Mutating a minibinder against a DUF192 domain protein

The target is a DUF192 domain-containing protein from Bacteriovoracales.

Target sequence: MRFLLSQTLPSLFPLITLSVMLTGCNSDSASHLDKLKIRKLVLPSGVEIKTYIAKSHQEQKKGLSGVLPQDFSDKEAMLFPMDRMRARQFWMPNTHFNLDIIYLNKDMYVLEIHRNLAHFPKDGPDHLIPRSKTVFSQHVLELKASSPYAQEIQPGMILKFKD

Starting binder sequence: MIKLEFESKEEALDFARLLTRIYRETDDDEIAEEAYSLMDQVYDQVKGEKDEEIDQVFVDFFRR

The two are predicted to dock like this:
């Protein structure tokens, strides 16, 4: 009986590899948030918003993609600092909760808000991925659309960091 | 200094669309910075034209 060793080894490796691949895929969920610099916004109510700073190309490309609703709270936000005023649009690949998109000038003045931009839990096709309105702006801030604290932010406000 | 020069709007837009694919797909910050710099050069040549197709190409490049 010569065939038992060859059949078991190849089958076992693909199954093990598949399990490792699935476990490895979870590394993209919210672990990238742990590497970001954090600042605290203070809202008019006195509530502090933990704000992740997505500065680099890779950080901004990733954004909140892969982040599950339980890993991002109503008191958290992501800031996208930009180098200049420009026509800006955001989109929602691989997202798991709706966002309020807050468009800012260089001084953190709130120019406009796209509320409740729909999430899209897939990577494509590109034409199906929800997009925000295009706004001439510099920085952009994102919060969960379901957050009651996102509603405190209104056009005409200047957003303030604690330090 | 070496400058990019285009014979037509269509040629400039085709180049801008190539830069957009590179910028979106790359995880290399140096490649991204180079694509951004080249896109600024394209923008400088076509800014001031009232053209929705041109405007949309730049919106697409800078979209996050």
């Amino acid at each position: 009986m010569r065939f038992l060793l060859s059949q078991t080894l190849p089958s076992l490796f693909p199954l093990i590899t598949l399990s490792v691949m699935l476990t490895g895929c979870n590394s993209d969920s919210a672990s990238h948030l742990d590497k970001l610099k954090i600042r605290k916004l203070v809202l008019p109510s006195g509530v502090e918003i933990k704000t992740y700073i997505a500065k680099s190309h890779q950080e901004q490309k990733k954004g909140l993609s892969g982040v599950l609703p339980q890993d991002f709270s109503d008191k958290e936000a992501m800031l996208f600092p930009m180098d200049r005023m420009r026509a800006r649009q955001f989109w929602m690949p691989n997202t798991h909760f709706n966002l309020d998109i807050i468009y800012l000038n260089k001084d953190m003045y709130v120019l406009e808000i796209h509320r409740n931009l729909a999430h899209f839990p897939k990577d494509g096709p590109d034409h199906l991925i929800p997009r925000s309105k295009t706004v001439f702006s510099q920085h952009v801030l994102e919060l969960k659309a379901s957050s009651p604290y996102a509603q405190e932010i209104q056009p005409g406000m200047i957003l303030k960091f604690k330090d | 200094m070496i400058k990019l020069e285009f014979e037509s709007k269509e040629e400039a837009l085709d180049f801008a669309r190539l830069l957009t694919r590179i910028y979106r797909e790359t995880d290399d910050d140096e490649i991204a910075e180079e694509a951004y710099s080249l896109m600024d050069q394209v923008y400088d040549q076509v800014k001031g034209e009232k053209d929705e197709e041109i405007d949309q190409v730049f919106v697409d490049f800078f979209r996050r």

All structures here are computed, and each mutation's effect is inferred from a prediction rather than measured.

Problem: If V59->S goes into the starting binder, is the complex predicted to be more or less stable?

Solution: Much less stable. V59, in the binder's third helix, packs against target Q89 and T134. With serine there, the binder has no reliably predicted placement. Serine is smaller and polar, so the likely cause is the loss of nonpolar surface at this spot. The starting design remains the current lead.

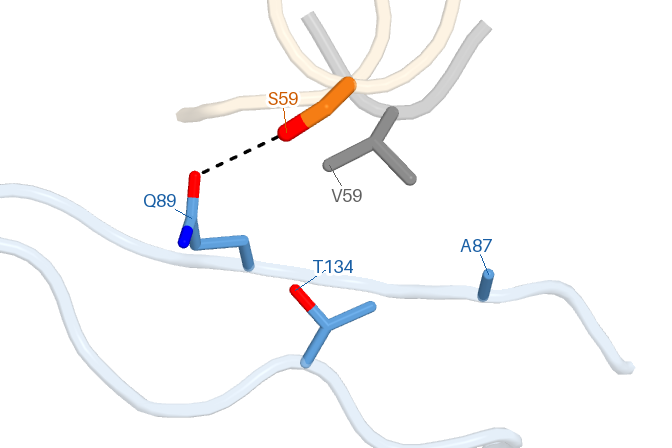
Binder mutation V59->S near target A87, Q89 and T134, with the old side chain gray, the new one orange and target residues blue. These views use one predicted model apiece and draw its polar contacts as dashes; the text counts only contacts that most of the models share.

Problem: Say whether Y43->E hurts or helps predicted binding.

Solution: It helps. Y43, in the binder's second helix, has no lasting contact with the target, whereas glutamate forms a salt bridge with target R86. The gain plausibly comes from placing a negative charge within reach of that arginine. This candidate becomes the current lead, and E43 is carried forward.

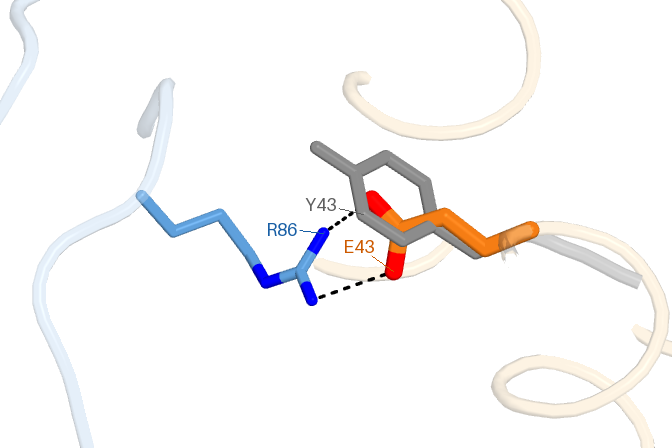
Binder mutation Y43->E beside target R86.

Problem: V59->I would impair predicted recognition of the target. True?

Solution: Not true; recognition stays steady. Isoleucine rests against target Q89 and T134 just as valine does. Both are branched and nonpolar, and the extra carbon seems to be accommodated without benefit. The current lead keeps valine.

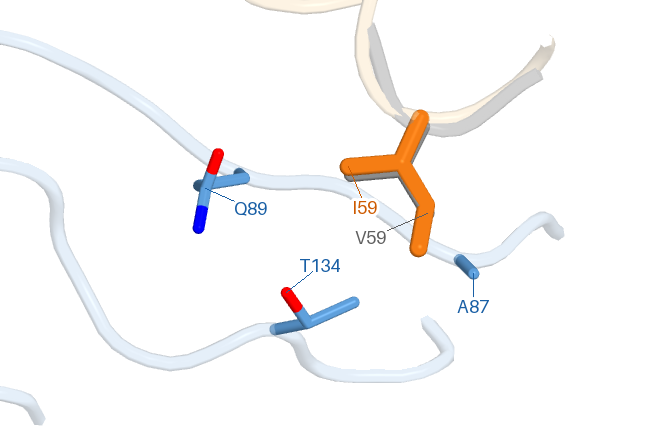
Binder mutation V59->I near target A87, Q89 and T134.

Problem: Would you expect T26->Y/D29->H to destabilise the complex?

Solution: Yes, it is likely destabilised, and badly. Binder T26, in the loop after the first helix, makes backbone hydrogen bonds to target H57 and K61; tyrosine keeps only the K61 bond. In the second helix, D29 grazes target H57 and Q58, and histidine likewise only grazes S56 and Q58.

The binder also shifts on the target. Its Y23 backbone switches from target H57 to K61, and its R24 settles against W91, while the backbone bonds from binder R24 to K61 and binder D27 to Q58 disappear. The bulkier rings may fit poorly here, but neither mutation can be blamed individually. Both are dropped.

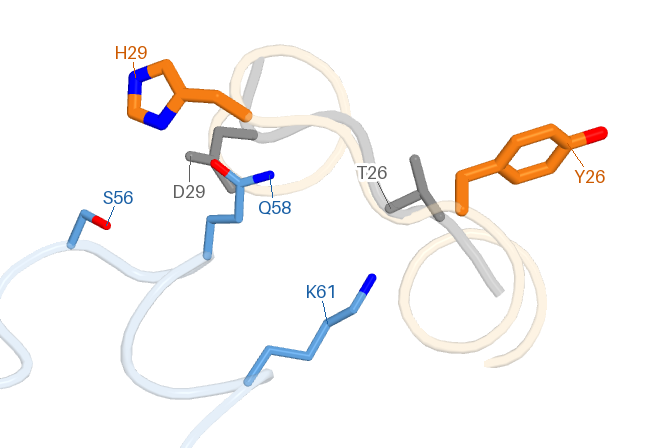
Binder mutations T26->Y/D29->H near target S56, Q58 and K61, with the old binder laid onto the new pose.

Problem: Which better describes the D27->N candidate: a stronger predicted binder than the current lead, or a weaker one?

Solution: Neither; it is predicted to bind about equally. Binder D27, in the same loop, makes a salt bridge with target K61 and a backbone hydrogen bond to Q58. Neutral asparagine loses both and merely brushes Q58.

Nearby, the backbones of binder Y23 and T26 release target H57, and that of R24 releases K61. In exchange, binder Y23 hydrogen-bonds to H57 through its side chain, packs against K61 and bonds to it through the backbone. These gains may offset the losses. The current lead is unchanged.

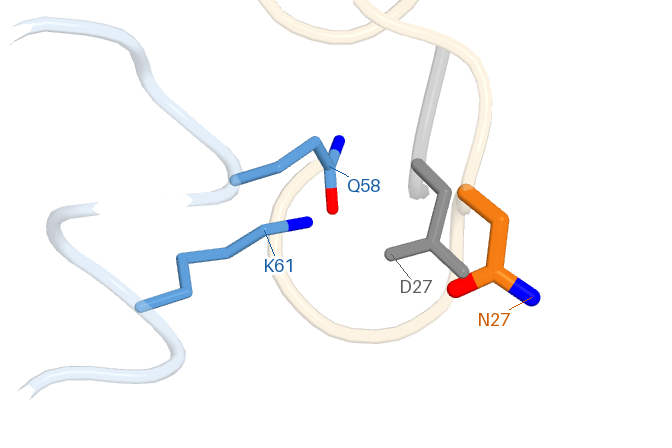
Binder mutation D27->N near target Q58 and K61.

Problem: Can you tell whether Y36->F/V59->N improves or worsens predicted binding?

Solution: It worsens it greatly, leaving no dependable model of the complex. Phenylalanine lacks the hydroxyl with which binder Y36, in the second helix, hydrogen-bonds to target D83. Asparagine puts a polar amide where valine lay against target Q89 and T134. The serine result makes position 59 a suspect, but this pair cannot separate the two effects. Neither mutation is kept.

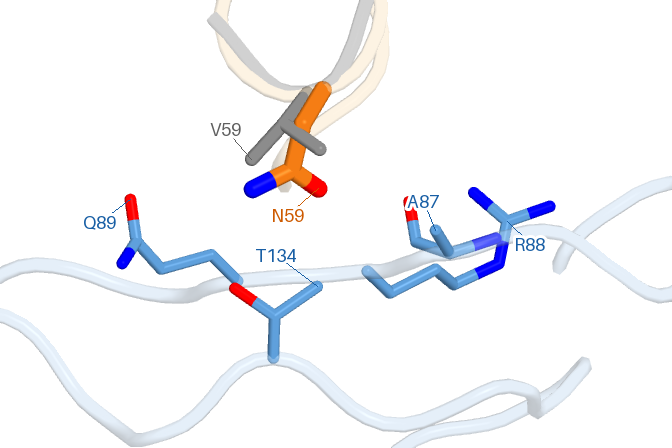
Binder mutation V59->N near target A87, R88, Q89 and T134, with the variant laid onto the earlier design's pose.

Problem: With D27->Q in the binder, is the modelled complex more or less stable?

Solution: About equally stable. Glutamine gives up the salt bridge to target K61 and the backbone bond to Q58, which it now only skims. The neighbours rearrange as they did with asparagine, binder Y23 engaging both target H57 and K61. A longer amide apparently offers nothing extra, and D27 stays.

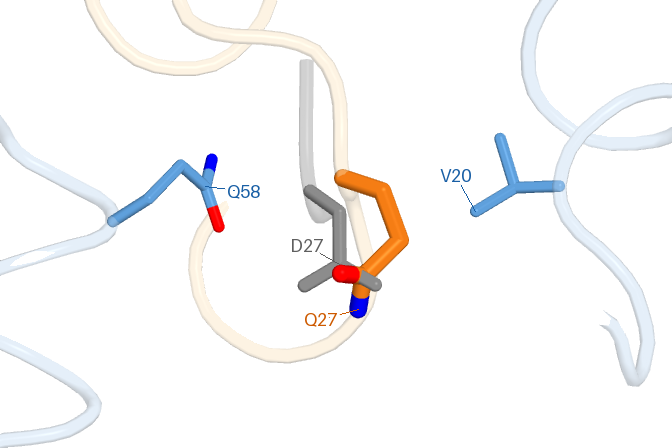
Binder mutation D27->Q with target V20 and Q58, the old binder laid onto the new pose.

Problem: Does V59->T hurt or help predicted binding?

Solution: It hurts. Threonine still packs against target Q89 but no longer against T134. It has nearly valine's shape, with a hydroxyl replacing a methyl group, which suggests that nonpolar character matters here as well as size. The current lead retains valine.

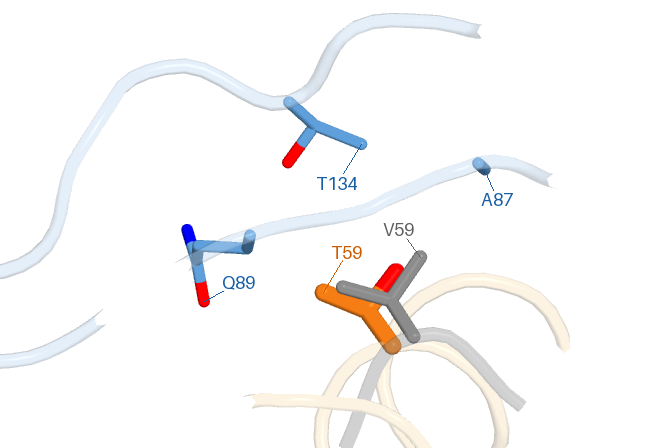
Binder mutation V59->T near target A87, Q89 and T134.

Problem: T26->H/E43->V would impair predicted recognition of the target. True?

Solution: True, recognition is expected to suffer. Histidine at binder position 26 keeps the backbone bond to target K61 but loses the one to H57. Valine at 43 cannot form the salt bridge and hardly reaches target R86.

Binder D27 also loses its bonds to target Q58 and K61, while binder D29 picks up Q58 and the Y23 backbone moves from H57 to K61. Removing the helpful glutamate is a plausible cost, though histidine may contribute too. The pair is set aside.

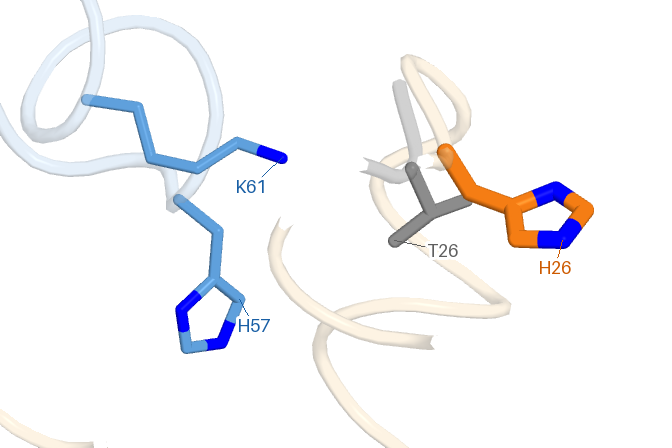
Binder mutation T26->H near target H57 and K61.

Problem: Would you expect T26->Y/V59->H to destabilise the complex?

Solution: Yes, severe destabilisation is likely, and the prediction finds no convincing pose. The mutations put rings in both the loop that bonds to target H57 and K61 and the helix position facing Q89 and T134. Tyrosine at 26 appeared in an earlier poor candidate, and position 59 has proved sensitive, so either could be responsible. The current lead stands.

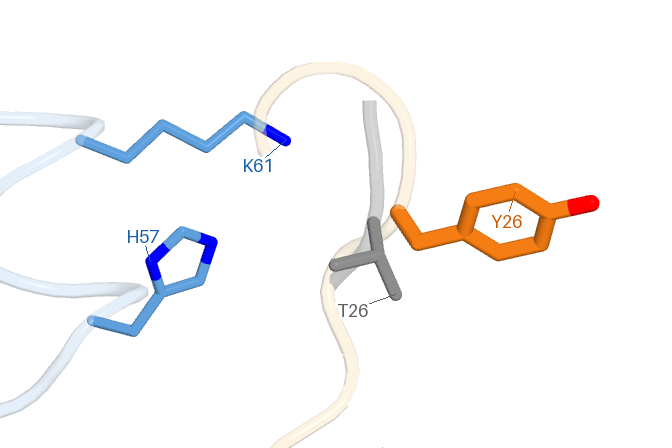
Binder mutation T26->Y near target H57 and K61, with the variant laid onto the earlier design's pose.

Problem: Is the R24->Y candidate a stronger predicted binder than the current lead, or a weaker one?

Solution: A much weaker one. Position 24, in the binder's first helix, keeps its backbone hydrogen bond to target K61. Elsewhere, binder T26 and the terminal R64 lose hydrogen bonds to target H57, while binder Y23 gains one and binder D60 forms a salt bridge with target R131. This mixed exchange does not readily explain so large a drop. Tyrosine is not kept.

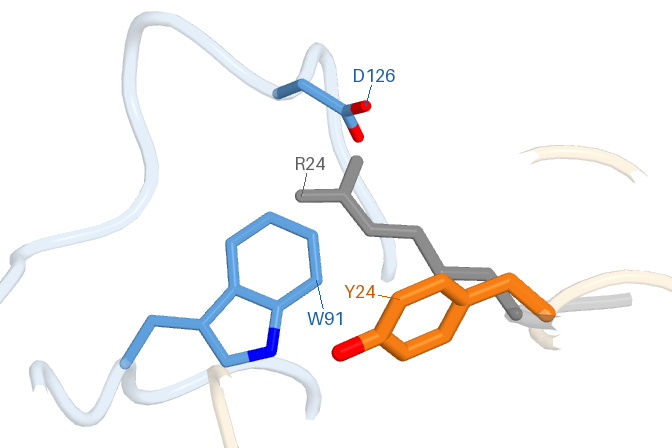
Binder mutation R24->Y with target W91 and D126.

Problem: Can you tell whether D27->L improves or worsens predicted binding?

Solution: Neither; it looks neutral. Leucine loses the bonds to target K61 and Q58 and only brushes Q58, while the neighbours, including binder Y23, rearrange as with the amides. Since acidic, amide and nonpolar side chains fare alike, the salt bridge at position 27 appears dispensable. The current lead is unchanged.

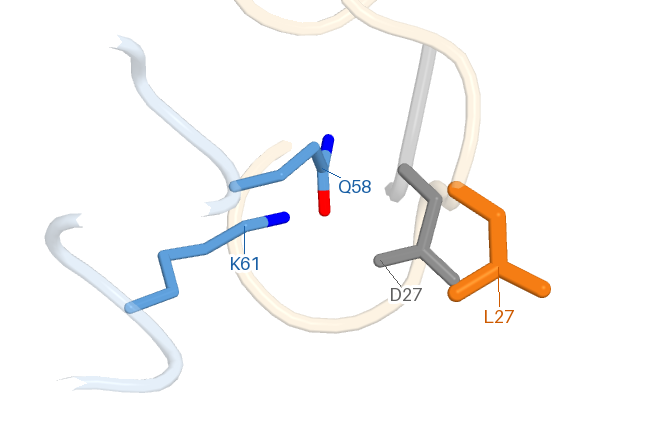
Binder mutation D27->L near target Q58 and K61.

Problem: If V59->F goes into the binder, is the complex predicted to be more or less stable?

Solution: Far less stable. Valine's packing against target Q89 and T134 gives way to a model with no trustworthy placement. Being nonpolar is evidently not enough: isoleucine fits, but an aromatic ring is probably too bulky or wrongly shaped. Valine stays.

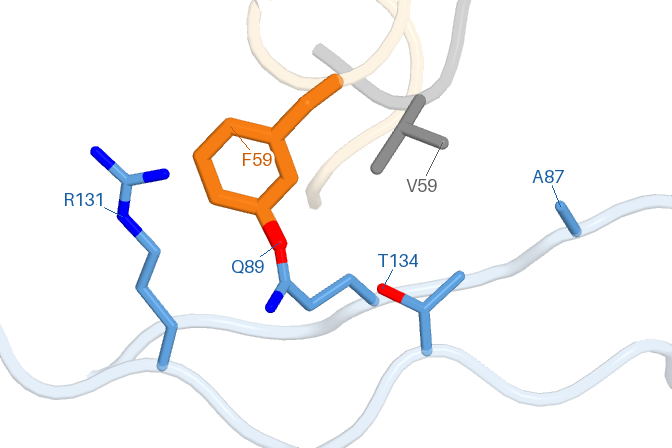
Binder mutation V59->F near target A87, Q89, R131 and T134.

Problem: Say whether R24->K/D29->E hurts or helps predicted binding.

Solution: It helps. Lysine at binder position 24 loses the backbone bond to target K61 and scarcely contacts it. At 29, where aspartate only grazed the target, glutamate packs against S56 and H57 and hydrogen-bonds to the backbone of H57 and Q58. Binder Y23 again rearranges to engage both H57 and K61, while the backbones of binder T26 and D27 release H57 and Q58, respectively.

Glutamate's extra reach may let it cap the start of the target helix, where exposed backbone NH groups suit a carboxylate. Neither mutation is tested alone, however, so the credit belongs to the pair. Both join E43 in the current lead.

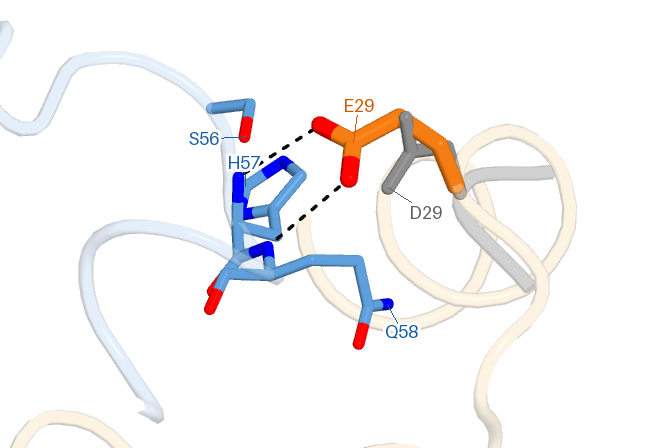
Binder mutation D29->E near target S56, H57 and Q58.

Problem: D40->N would impair predicted recognition of the target. True?

Solution: Not true; recognition is expected to improve. D40, in the binder's second helix, forms a salt bridge with target R86 but also sits near the negatively charged target D83. Asparagine still hydrogen-bonds to R86 and removes that like-charge pairing. Relief of repulsion probably outweighs the lost salt bridge, especially with binder E43 available to pair with R86. N40 is carried forward in the current lead.

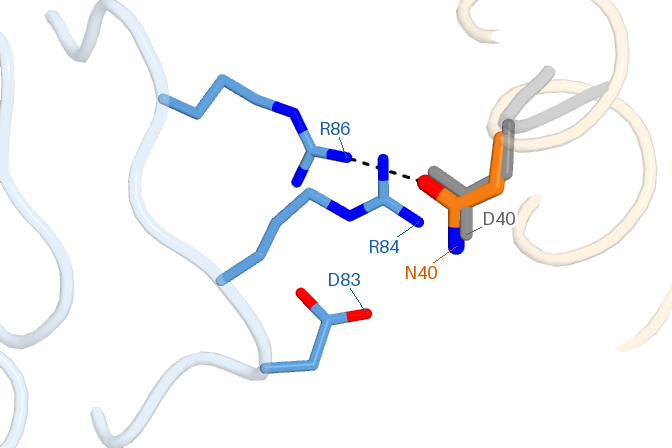
Binder mutation D40->N near target D83, R84 and R86.

Problem: Would you expect R21->K to destabilise the complex?

Solution: No, stability likely stays the same. Neither arginine nor lysine at this position in the binder's first helix makes a persistent target contact, and the positive charge is preserved. The current lead keeps R21.

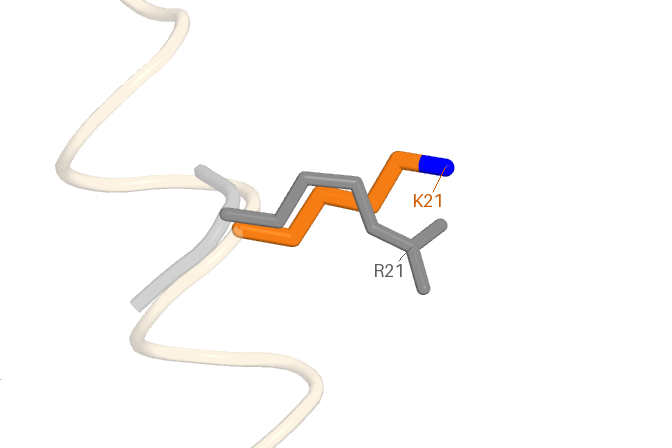
Binder mutation R21->K, with no target residue close enough to be drawn.

The best design overall carries R24->K/D29->E/D40->N/Y43->E. It is predicted to bind far better than the starting design, with a confidently modelled interface.

Final binder sequence: MIKLEFESKEEALDFARLLTRIYKETDDEEIAEEAYSLMNQVEDQVKGEKDEEIDQVFVDFFRR

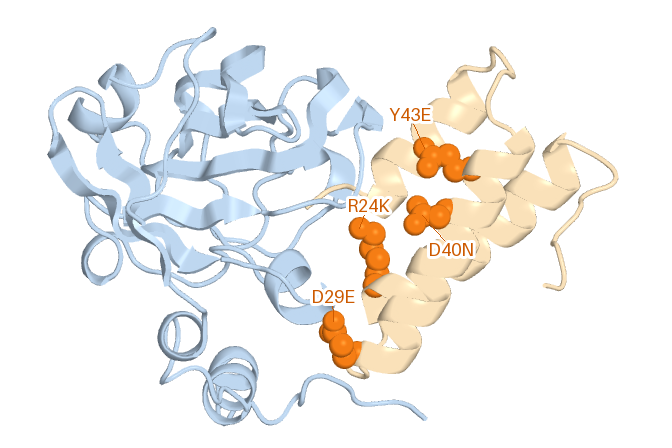
The whole final complex, with the target pale blue, the binder pale orange and side chains that differ from the start as orange spheres.

Against the target helix bearing H57, Q58 and K61, the predictions favor glutamate at binder position 29, tested together with lysine at 24. Binder Y23, A32, E33 and Y36 surround target H57, and the backbones of Y23 and T26 hold K61. Position 27 tolerates varied side chains. Tyrosine at 24 is disfavored, and rings at 26 deserve caution, although they appear only in paired mutations.

Along the binder's second helix, the predictions favor carefully placed charge. Acidic E43 pairs with target R84 and R86, and D44 with R84. Position 40, near target D83, does better with a neutral amide than an acid, and Y36 supplies a hydrogen bond to D83.

At binder position 59, facing target Q89, they favor valine or isoleucine over polar or aromatic residues. Beyond it, binder F62 packs against target R86, R63 lies against F90, W91 and R131, and the R64 backbone pairs with Q89 and W91. These last three binder residues are never mutated, so their importance is inferred from modelled contacts alone.